Client: The target is a YgiT-type zinc finger protein from Chloroflexota, possibly just one domain of it: MSMCEYCDTNESQVLKRVTVTRQRHGQWYIFEDVPALVCPHCGHRYFDAEVLEAMESRMRDMPADARAVTAYAISLSEKTA

The starting binder is a nanobody, numbered sequentially along its chain: QVQLAESGGGLVQPGGSLRLSCSASGGFSFVLEVGWYRQAPGKQRELVASIEMDDSGGTNYADSVKGRFTISRDNVEKRVYLEMNNLKPEDTAVYYCNARALFESYWGQGTQVTVSS

The two are predicted to dock like this:
């Protein structure tokens, strides 16, 4: 049994595929279907070192099959007159 | 490095039952799928049953074992089982556990199952 570093639960972490966003040098990246162990009590996500390295490598050398996506930067700043 | 250990093989009469067990050093953390494979002398290794290690727990079986074999996992004991019922002489083979992670897979050394009159 793995103990969650954040909530100290003894509940077993659950393997899930998650979406991870990263920003490097002003560029955003979205990684889909990333395997992670997720604490069922608090939701904290743990990643294998090889997975983290693979994400870094793909940001350095973008694969040919990468799909461009559109995102909007939306401000929640309050406007005053 | 994940090290796999199989157990539960042996000699059994036709119609008998065996339960194979697979364990992994440090458990099955970051393993996506566990499968049981078998190889009879002179034949290619073939998939017998597999289980997805995520919440779905999806299973798959070779046609030749459907209804007779059941793959399952025990998260507390950190083991994957193959329950084999109604065994037949054609089930005689070395059975291997395979654990597939994202970039690599690991094999156990195998356990012999012999079904003989």
């Amino acid at each position: 049994m793995s103990m969650c570093e954040y909530c100290d639960t003894n509940e077993s972490q659950v393997l899930k595929r998650v979406t991870v966003t990263r920003q490097r040098h002003g560029q955003w990246y979205i990684f889909e279907d990333v395997p992670a162990l997720v604490c069922p009590h608090c939701g904290h996500r743990y990643f294998d070192a090889e997975v983290l390295e693979a994400m870094e490598s793909r940001m350095r050398d973008m694969p040919a099959d990468a799909r461009a996506v559109t995102a909007y930067a939306i401000s929640l700043s309050e406007k005053t007159a | 490095q994940v090290q796999l250990a199989e157990s539960g093989g042996g000699l059994v009469q036709p119609g008998g039952s065996l339960r194979l067990s697979c364990s992994a050093s440090g458990g099955f953390s970051f393993v996506l799928e566990v499968g049981w494979y078998r190889q009879a002398p002179g034949k290619q290794r073939e998939l017998v049953a597999s289980i997805e290690m995520d919440d779905s727990g999806g299973t798959n079986y070779a046609d030749s074992v459907k209804g007779r074999f059941t793959i399952s996992r025990d998260n507390v004991e950190k083991r994957v089982y193959l329950e084999m019922n109604n065994l037949k002489p054609e089930d005689t083979a070395v059975y291997y556990c395979n654990a597939r992670a994202l970039f690599e897979s690991y094999w156990g050394q195998g356990t012999q199952v012999t079904v003989s009159s």

Where does it sit?

Consultant: The target site spans strand residues V14 to R17, P35, L37 and Y46, loop residues M1, F47 and D48, and helix residues E50, V51, A54 and R58. The nanobody's F30 and L32 reach it from CDR1, and L102 and F103 from CDR3. All structures and binding effects here are computed, and none has been tested experimentally.

Client: The first trial is S56->N/E104->K. S56 in CDR2 has no lasting contact, while E104 in CDR3 lies near the target's like-charged E50.

Consultant: Predicted affinity is essentially unchanged, so the starting design stays. N56 makes no lasting contact either. K104 forms a salt bridge with target E50, but that brings no evident net benefit.

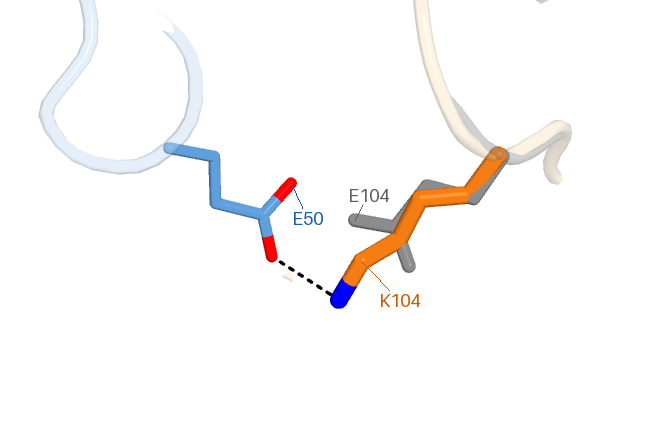
E104->K beside target E50, with the old side chain gray, the new one orange and target residues blue. Dashes in these pictures mark polar contacts in a single prediction; the text counts only contacts that most of the models share.

Client: What about F103->Y? The phenylalanine rests against the target's helix at E50 and A54.

Consultant: It scores below the starting design, with no reliable placement on the target. The added hydroxyl may be hard to accommodate against that helix.

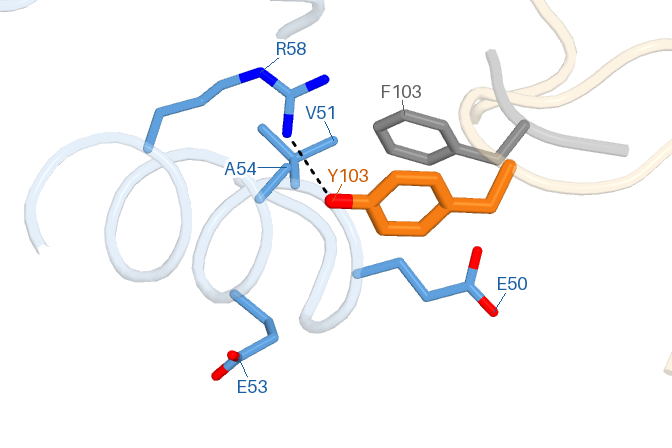
F103->Y with target E50, V51, E53, A54 and R58.

Client: Next is S29->P/F30->W/D54->L. In CDR1, S29 grazes target L37, and F30 nestles among target A36, L37, Y46, F47 and D48. D54 in CDR2 brushes target L15.

Consultant: Predicted affinity falls, and the binding arrangement is uncertain. Tryptophan might crowd the patch, or proline might distort the loop, but their effects cannot be separated.

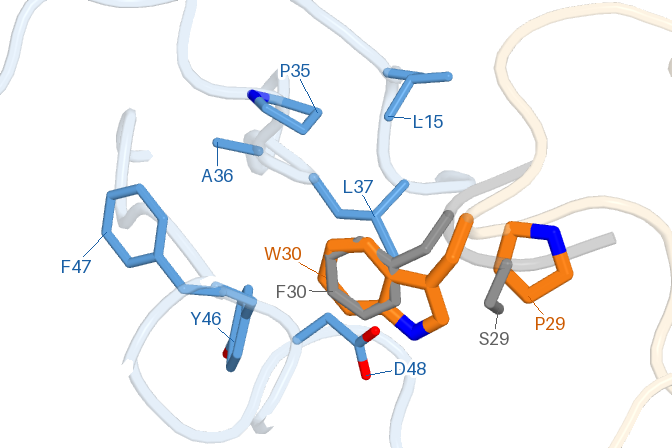
F30->W and S29->P near target L37, Y46, F47 and D48.

Client: And S29->G/D54->L/L102->H? Besides those light contacts at 29 and 54, this changes a leucine lying against target P35.

Consultant: This also scores below the start, without a dependable pose. Histidine may be too polar beside the target's proline, although either accompanying mutation could contribute.

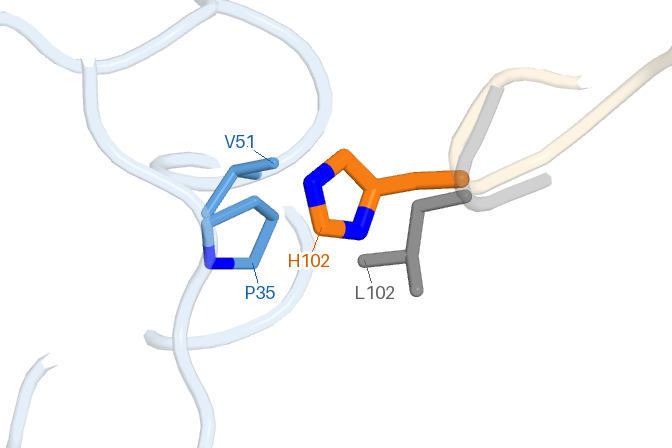
L102->H near target P35 and V51, with the variant overlaid on the earlier pose.

Client: Then comes D54->Y/L102->F/F103->L, at positions facing the target's L15, its P35, and its E50 and A54, respectively.

Consultant: Predicted affinity rises, making this the best design so far. Y54 spreads across target L15, K16, R17 and P35. F102 reaches target E50, V51 and A54, while L103 stays against E50. The binder's D55 gains a backbone-to-backbone hydrogen bond with target L15, and its L32 now meets L15 too, though F30 loses target A36. The new rings probably bury more surface, but the credit belongs to the combination.

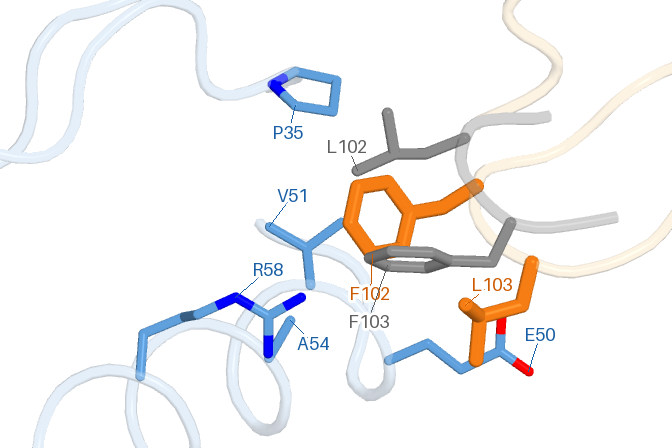
L102->F and F103->L with target P35, E50, V51, A54 and R58.

Client: From that design, what about S29->R/E52->D/L103->P? S29 skims target L37, E52 in CDR2 skims target R17, and L103 leans on target E50.

Consultant: Predicted affinity falls sharply, and no trustworthy pose emerges. Proline restricts the backbone and lacks an amide hydrogen, so it could disturb CDR3, though it is only one suspect.

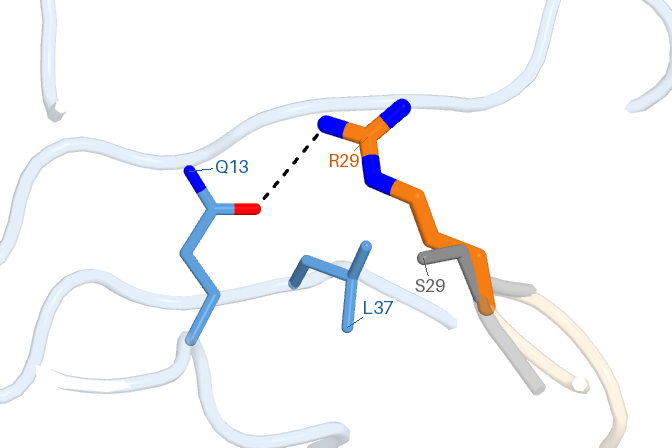
S29->R beside target Q13 and L37.

Client: Next, Y54->D/F102->L/E104->K. Y54 covers target L15 to R17 and P35, F102 meets the target's helix, and E104 remains near target E50.

Consultant: This scores far below the best design so far, with its placement unresolved. Losing both rings plausibly removes more packing than a lysine could make up for.

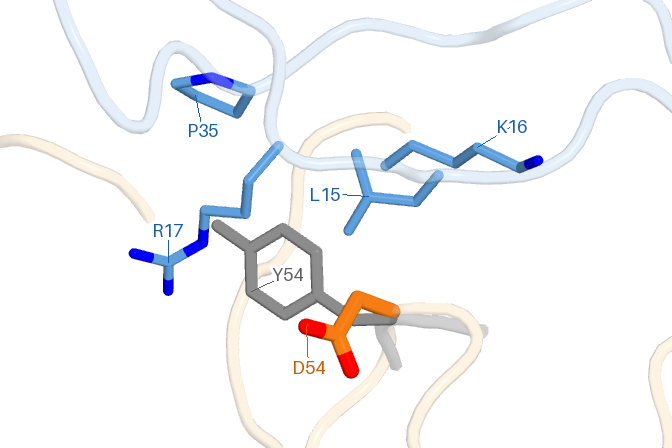
Y54->D with target L15, K16, R17 and P35.

Client: How does S56->T/E104->S fare? S56 still has no regular partner, and E104 still faces the negative charge of target E50.

Consultant: It scores above the best design so far and replaces it. S104 hydrogen-bonds to target E50, including through the backbone. L103 adds its own backbone hydrogen bond to E50, and F102 gains target P35. T56 makes no persistent contact, which points to serine as the likelier cause without proving it. Since lysine brought no clear gain earlier, a small side chain that lets the loop approach may matter more than charge.

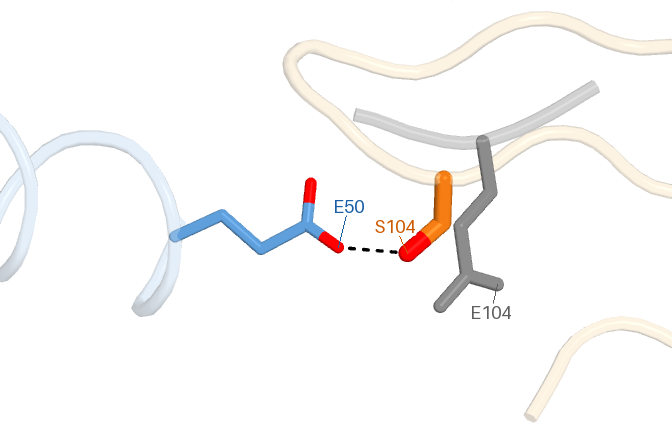
E104->S beside target E50.

Client: Now V31->E/A101->Y/L103->E. V31 in CDR1 brushes target L15, A101 in CDR3 brushes target E50, and L103 holds E50 through packing and a backbone hydrogen bond.

Consultant: Predicted affinity drops steeply, and the complex cannot be placed with confidence. Glutamate at 103 would bring like charges together, while tyrosine at 101 could add crowding.

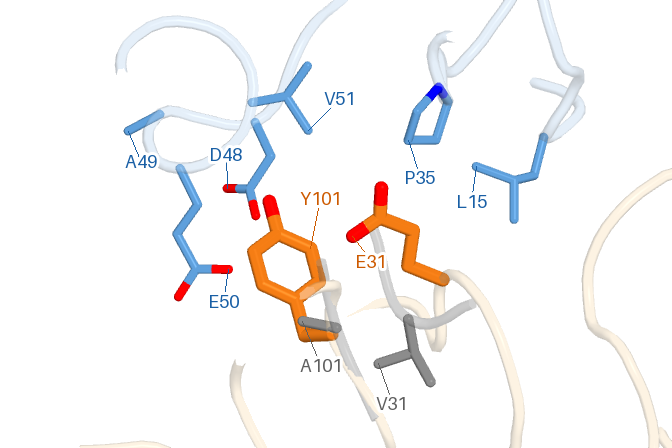
A101->Y and V31->E near target L15, D48 and E50, with the variant overlaid on the earlier pose.

Client: What about A101->K alone, at that same alanine on the edge of target E50?

Consultant: Predicted affinity rises, and the lysine is carried forward. K101 forms a salt bridge with target D48, although F102 loses its packing against target E50. The gain belongs to this mutation, probably because a long, positive side chain complements the acidic patch.

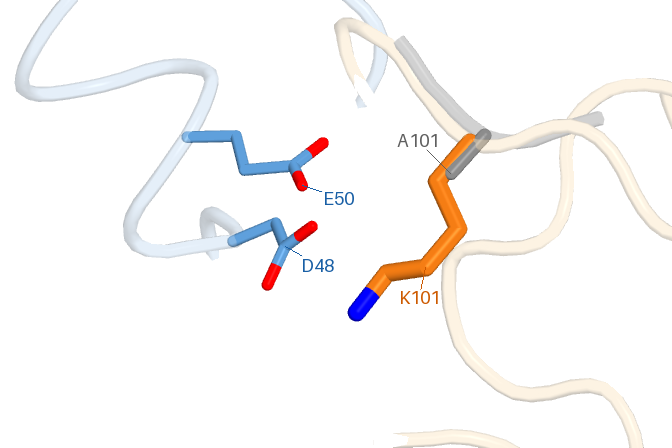
A101->K with target D48 and E50.

Client: Next is S29->G. The serine only grazes target M1 and L37.

Consultant: It scores about level with the best design so far, so serine stays. G29 still brushes target L37, and K101 picks up packing against target E50. The serine side chain apparently contributes little.

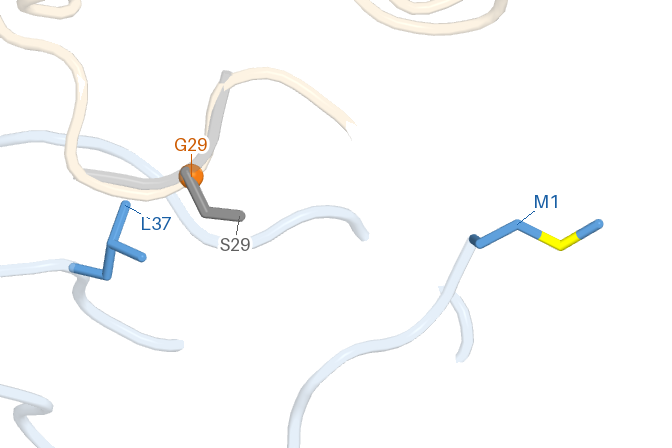
S29->G near target M1 and L37.

Client: And F30->R/L32->M? F30 sits among target M1, L37, Y46, F47 and D48, and L32 lies against target L15 and P35.

Consultant: There is a large fall in predicted affinity, with no well-defined pose. Arginine probably suits this mostly hydrophobic patch poorly despite target D48, though methionine may share the blame.

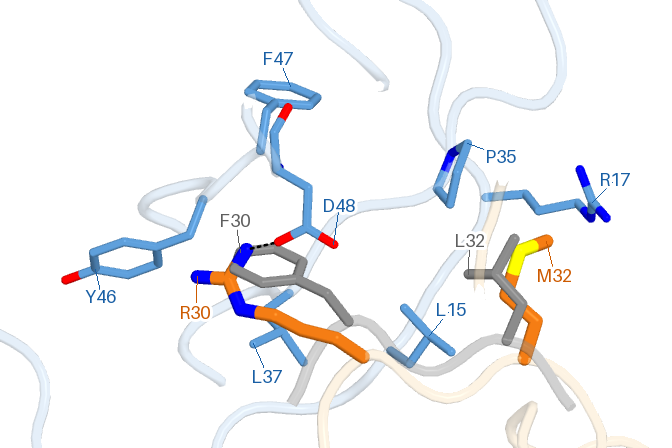
F30->R and L32->M with target L15, P35, L37, Y46, F47 and D48.

Client: Then L32->Y/E52->Y, changing that same leucine and the glutamate that skims target R17.

Consultant: The pair scores far below the best design so far. Y32 merely grazes target L15 and no longer reaches P35, while Y52 finds no steady partner. These rings seem to fit less well than the residues they replace, so extra bulk does not ensure extra contact.

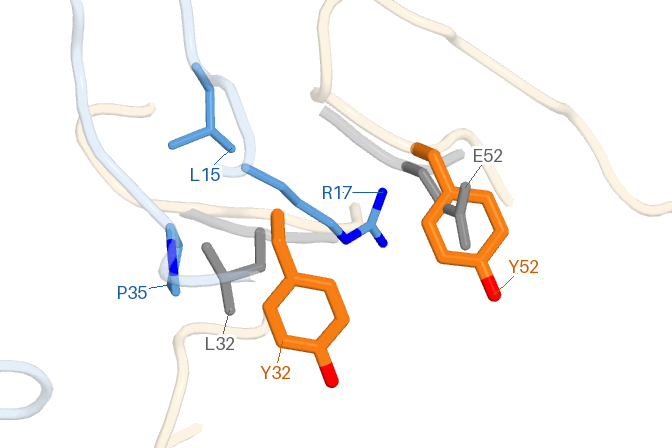
L32->Y and E52->Y with target L15, R17 and P35.

Client: What of V31->S/K101->Y/F102->E? V31 brushes target L15, and K101 pairs with target D48. F102 covers target P35, V51 and A54, with a backbone hydrogen bond to E50.

Consultant: Predicted affinity falls a long way, and the pose is in doubt. The mutations remove the salt bridge and put an acid where a ring met nonpolar surface, and either could be costly.

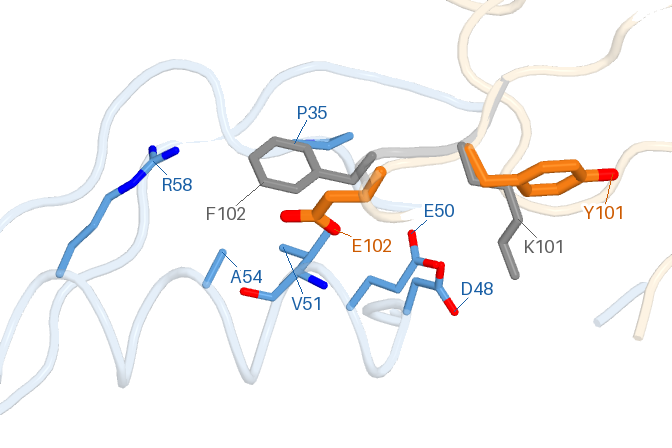
F102->E and K101->Y near target P35, D48, E50, V51 and A54, with the variant overlaid on the earlier pose.

Client: Next, S29->F/D55->W. S29 skims target M1 and L37. D55 in CDR2 lies against target V14 and K16, forms a salt bridge with K16, and bonds to the backbone of L15.

Consultant: This lands far below the best design so far. F29 settles against target L37, and W55 keeps V14 and the backbone bond, but the K16 contacts disappear. That lost charge pair is a plausible cause, though F29 is not cleared.

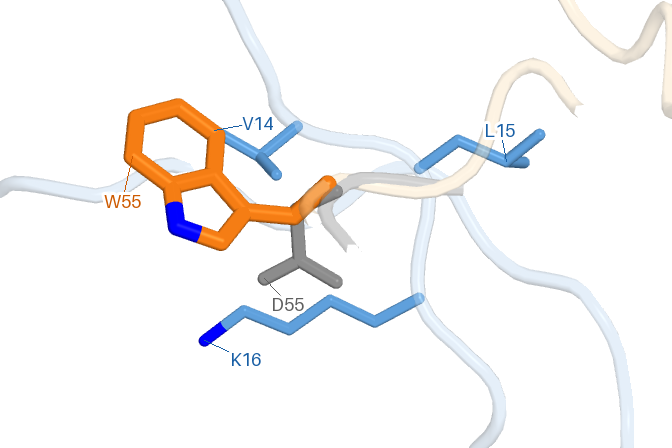
D55->W with target V14, L15 and K16.

Client: How about Y54->D/L103->F? Y54 spans the target's L15 to R17 and P35, and L103 sits on its E50.

Consultant: Predicted affinity falls. D54 keeps target L15 and forms a salt bridge with R17, while F103 retains its hold on target E50 and adds A54. However, D55 loses target V14 and the K16 salt bridge, and F102 loses target P35. The tyrosine may help seat those residues as well as making its own contacts.

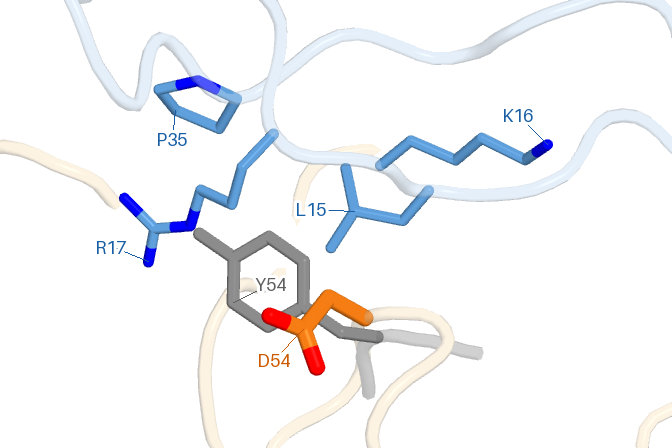
Y54->D with target L15, K16, R17 and P35.

Client: And V31->W, where the valine only brushes target L15?

Consultant: It scores below the best design so far. W31 likewise only brushes L15, so the contacts do not explain the decline.

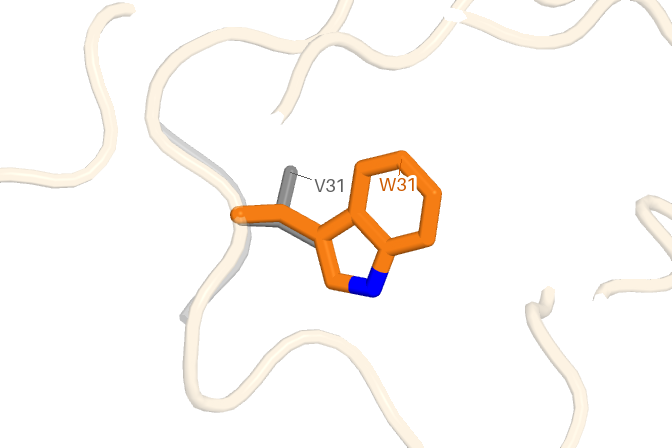
V31->W, with no target residue close enough to be drawn.

Client: Now M53->A/Y54->D/L103->R. M53 in CDR2 grazes target L15, Y54 covers the target's strand and P35, and L103 meets target E50.

Consultant: Predicted affinity falls heavily, leaving no credible pose. Losing the tyrosine may again matter, and arginine near target E50 does not rescue the combination.

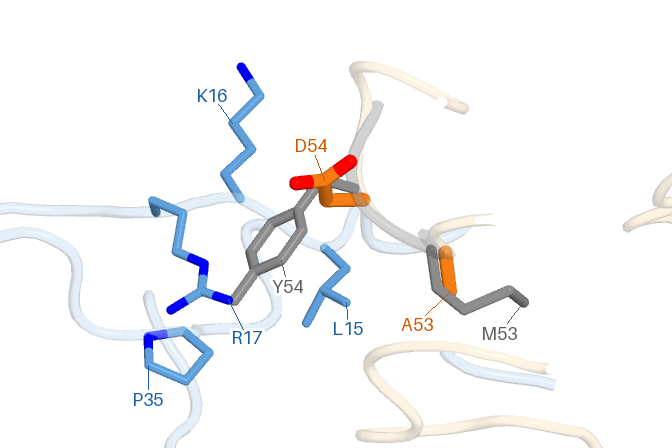
Y54->D and M53->A with target L15, K16, R17 and P35.

Client: What about Y54->D/F102->L/L103->F? These restore the starting residues opposite the target's L15 to R17, P35 and helix.

Consultant: The variant scores below the best design so far. D54 keeps only target L15, and L102 keeps target P35 but loses V51 and A54. Both 102 and 103 retain backbone bonds to target E50, and F103 extends to target A54 and R58. D55 loses its backbone bond to target L15 and its salt bridge with K16. Wider contact at 103 apparently cannot offset those losses.

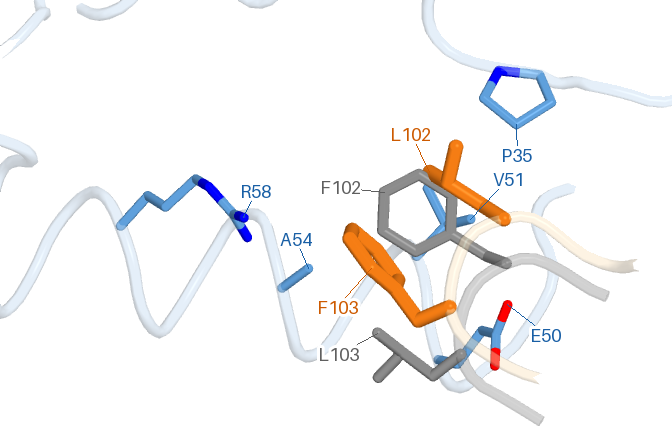
F102->L and L103->F with target P35, E50, V51, A54 and R58.

Client: Which design is best overall?

Consultant: The one carrying D54->Y/S56->T/A101->K/L102->F/F103->L/E104->S. Its predicted affinity is far above the start's, and its interface is modelled with confidence. Its sequence is: QVQLAESGGGLVQPGGSLRLSCSASGGFSFVLEVGWYRQAPGKQRELVASIEMYDTGGTNYADSVKGRFTISRDNVEKRVYLEMNNLKPEDTAVYYCNARKFLSSYWGQGTQVTVSS

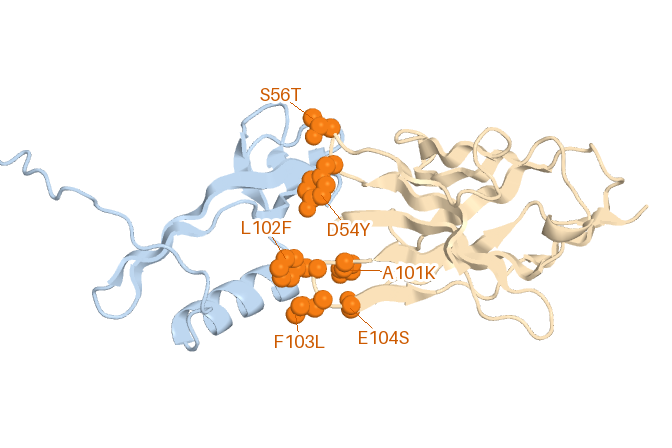
The final complex, with the target pale blue, the binder pale orange and side chains that differ from the start as orange spheres.

Client: So what does this target want from a binder?

Consultant: The predictions favor well-fitted hydrophobic side chains flanked by specific polar contacts. In CDR1, that means phenylalanine at 30 against the target's L37, Y46 and F47, and leucine at 32 against its L15 and P35. In CDR2, they favor tyrosine at 54 across the target's strand, with aspartate at 55 pairing with target K16 and bonding to the backbone of L15.

In CDR3, they favor lysine at 101 for target D48, phenylalanine at 102 over target P35, V51 and A54, and leucine at 103 followed by a small, polar serine at 104, both hydrogen-bonding to target E50. Of the retained mutations, only the lysine has its benefit shown in isolation.

The predictions discourage acids facing the target's D48 and E50, charged replacements for the rings at 30, 54 and 102, and bulky aromatics at 31, 32, 52 and 55, although most of that evidence comes from combined mutations. A new salt bridge is not enough to improve predicted binding if the surrounding fit suffers.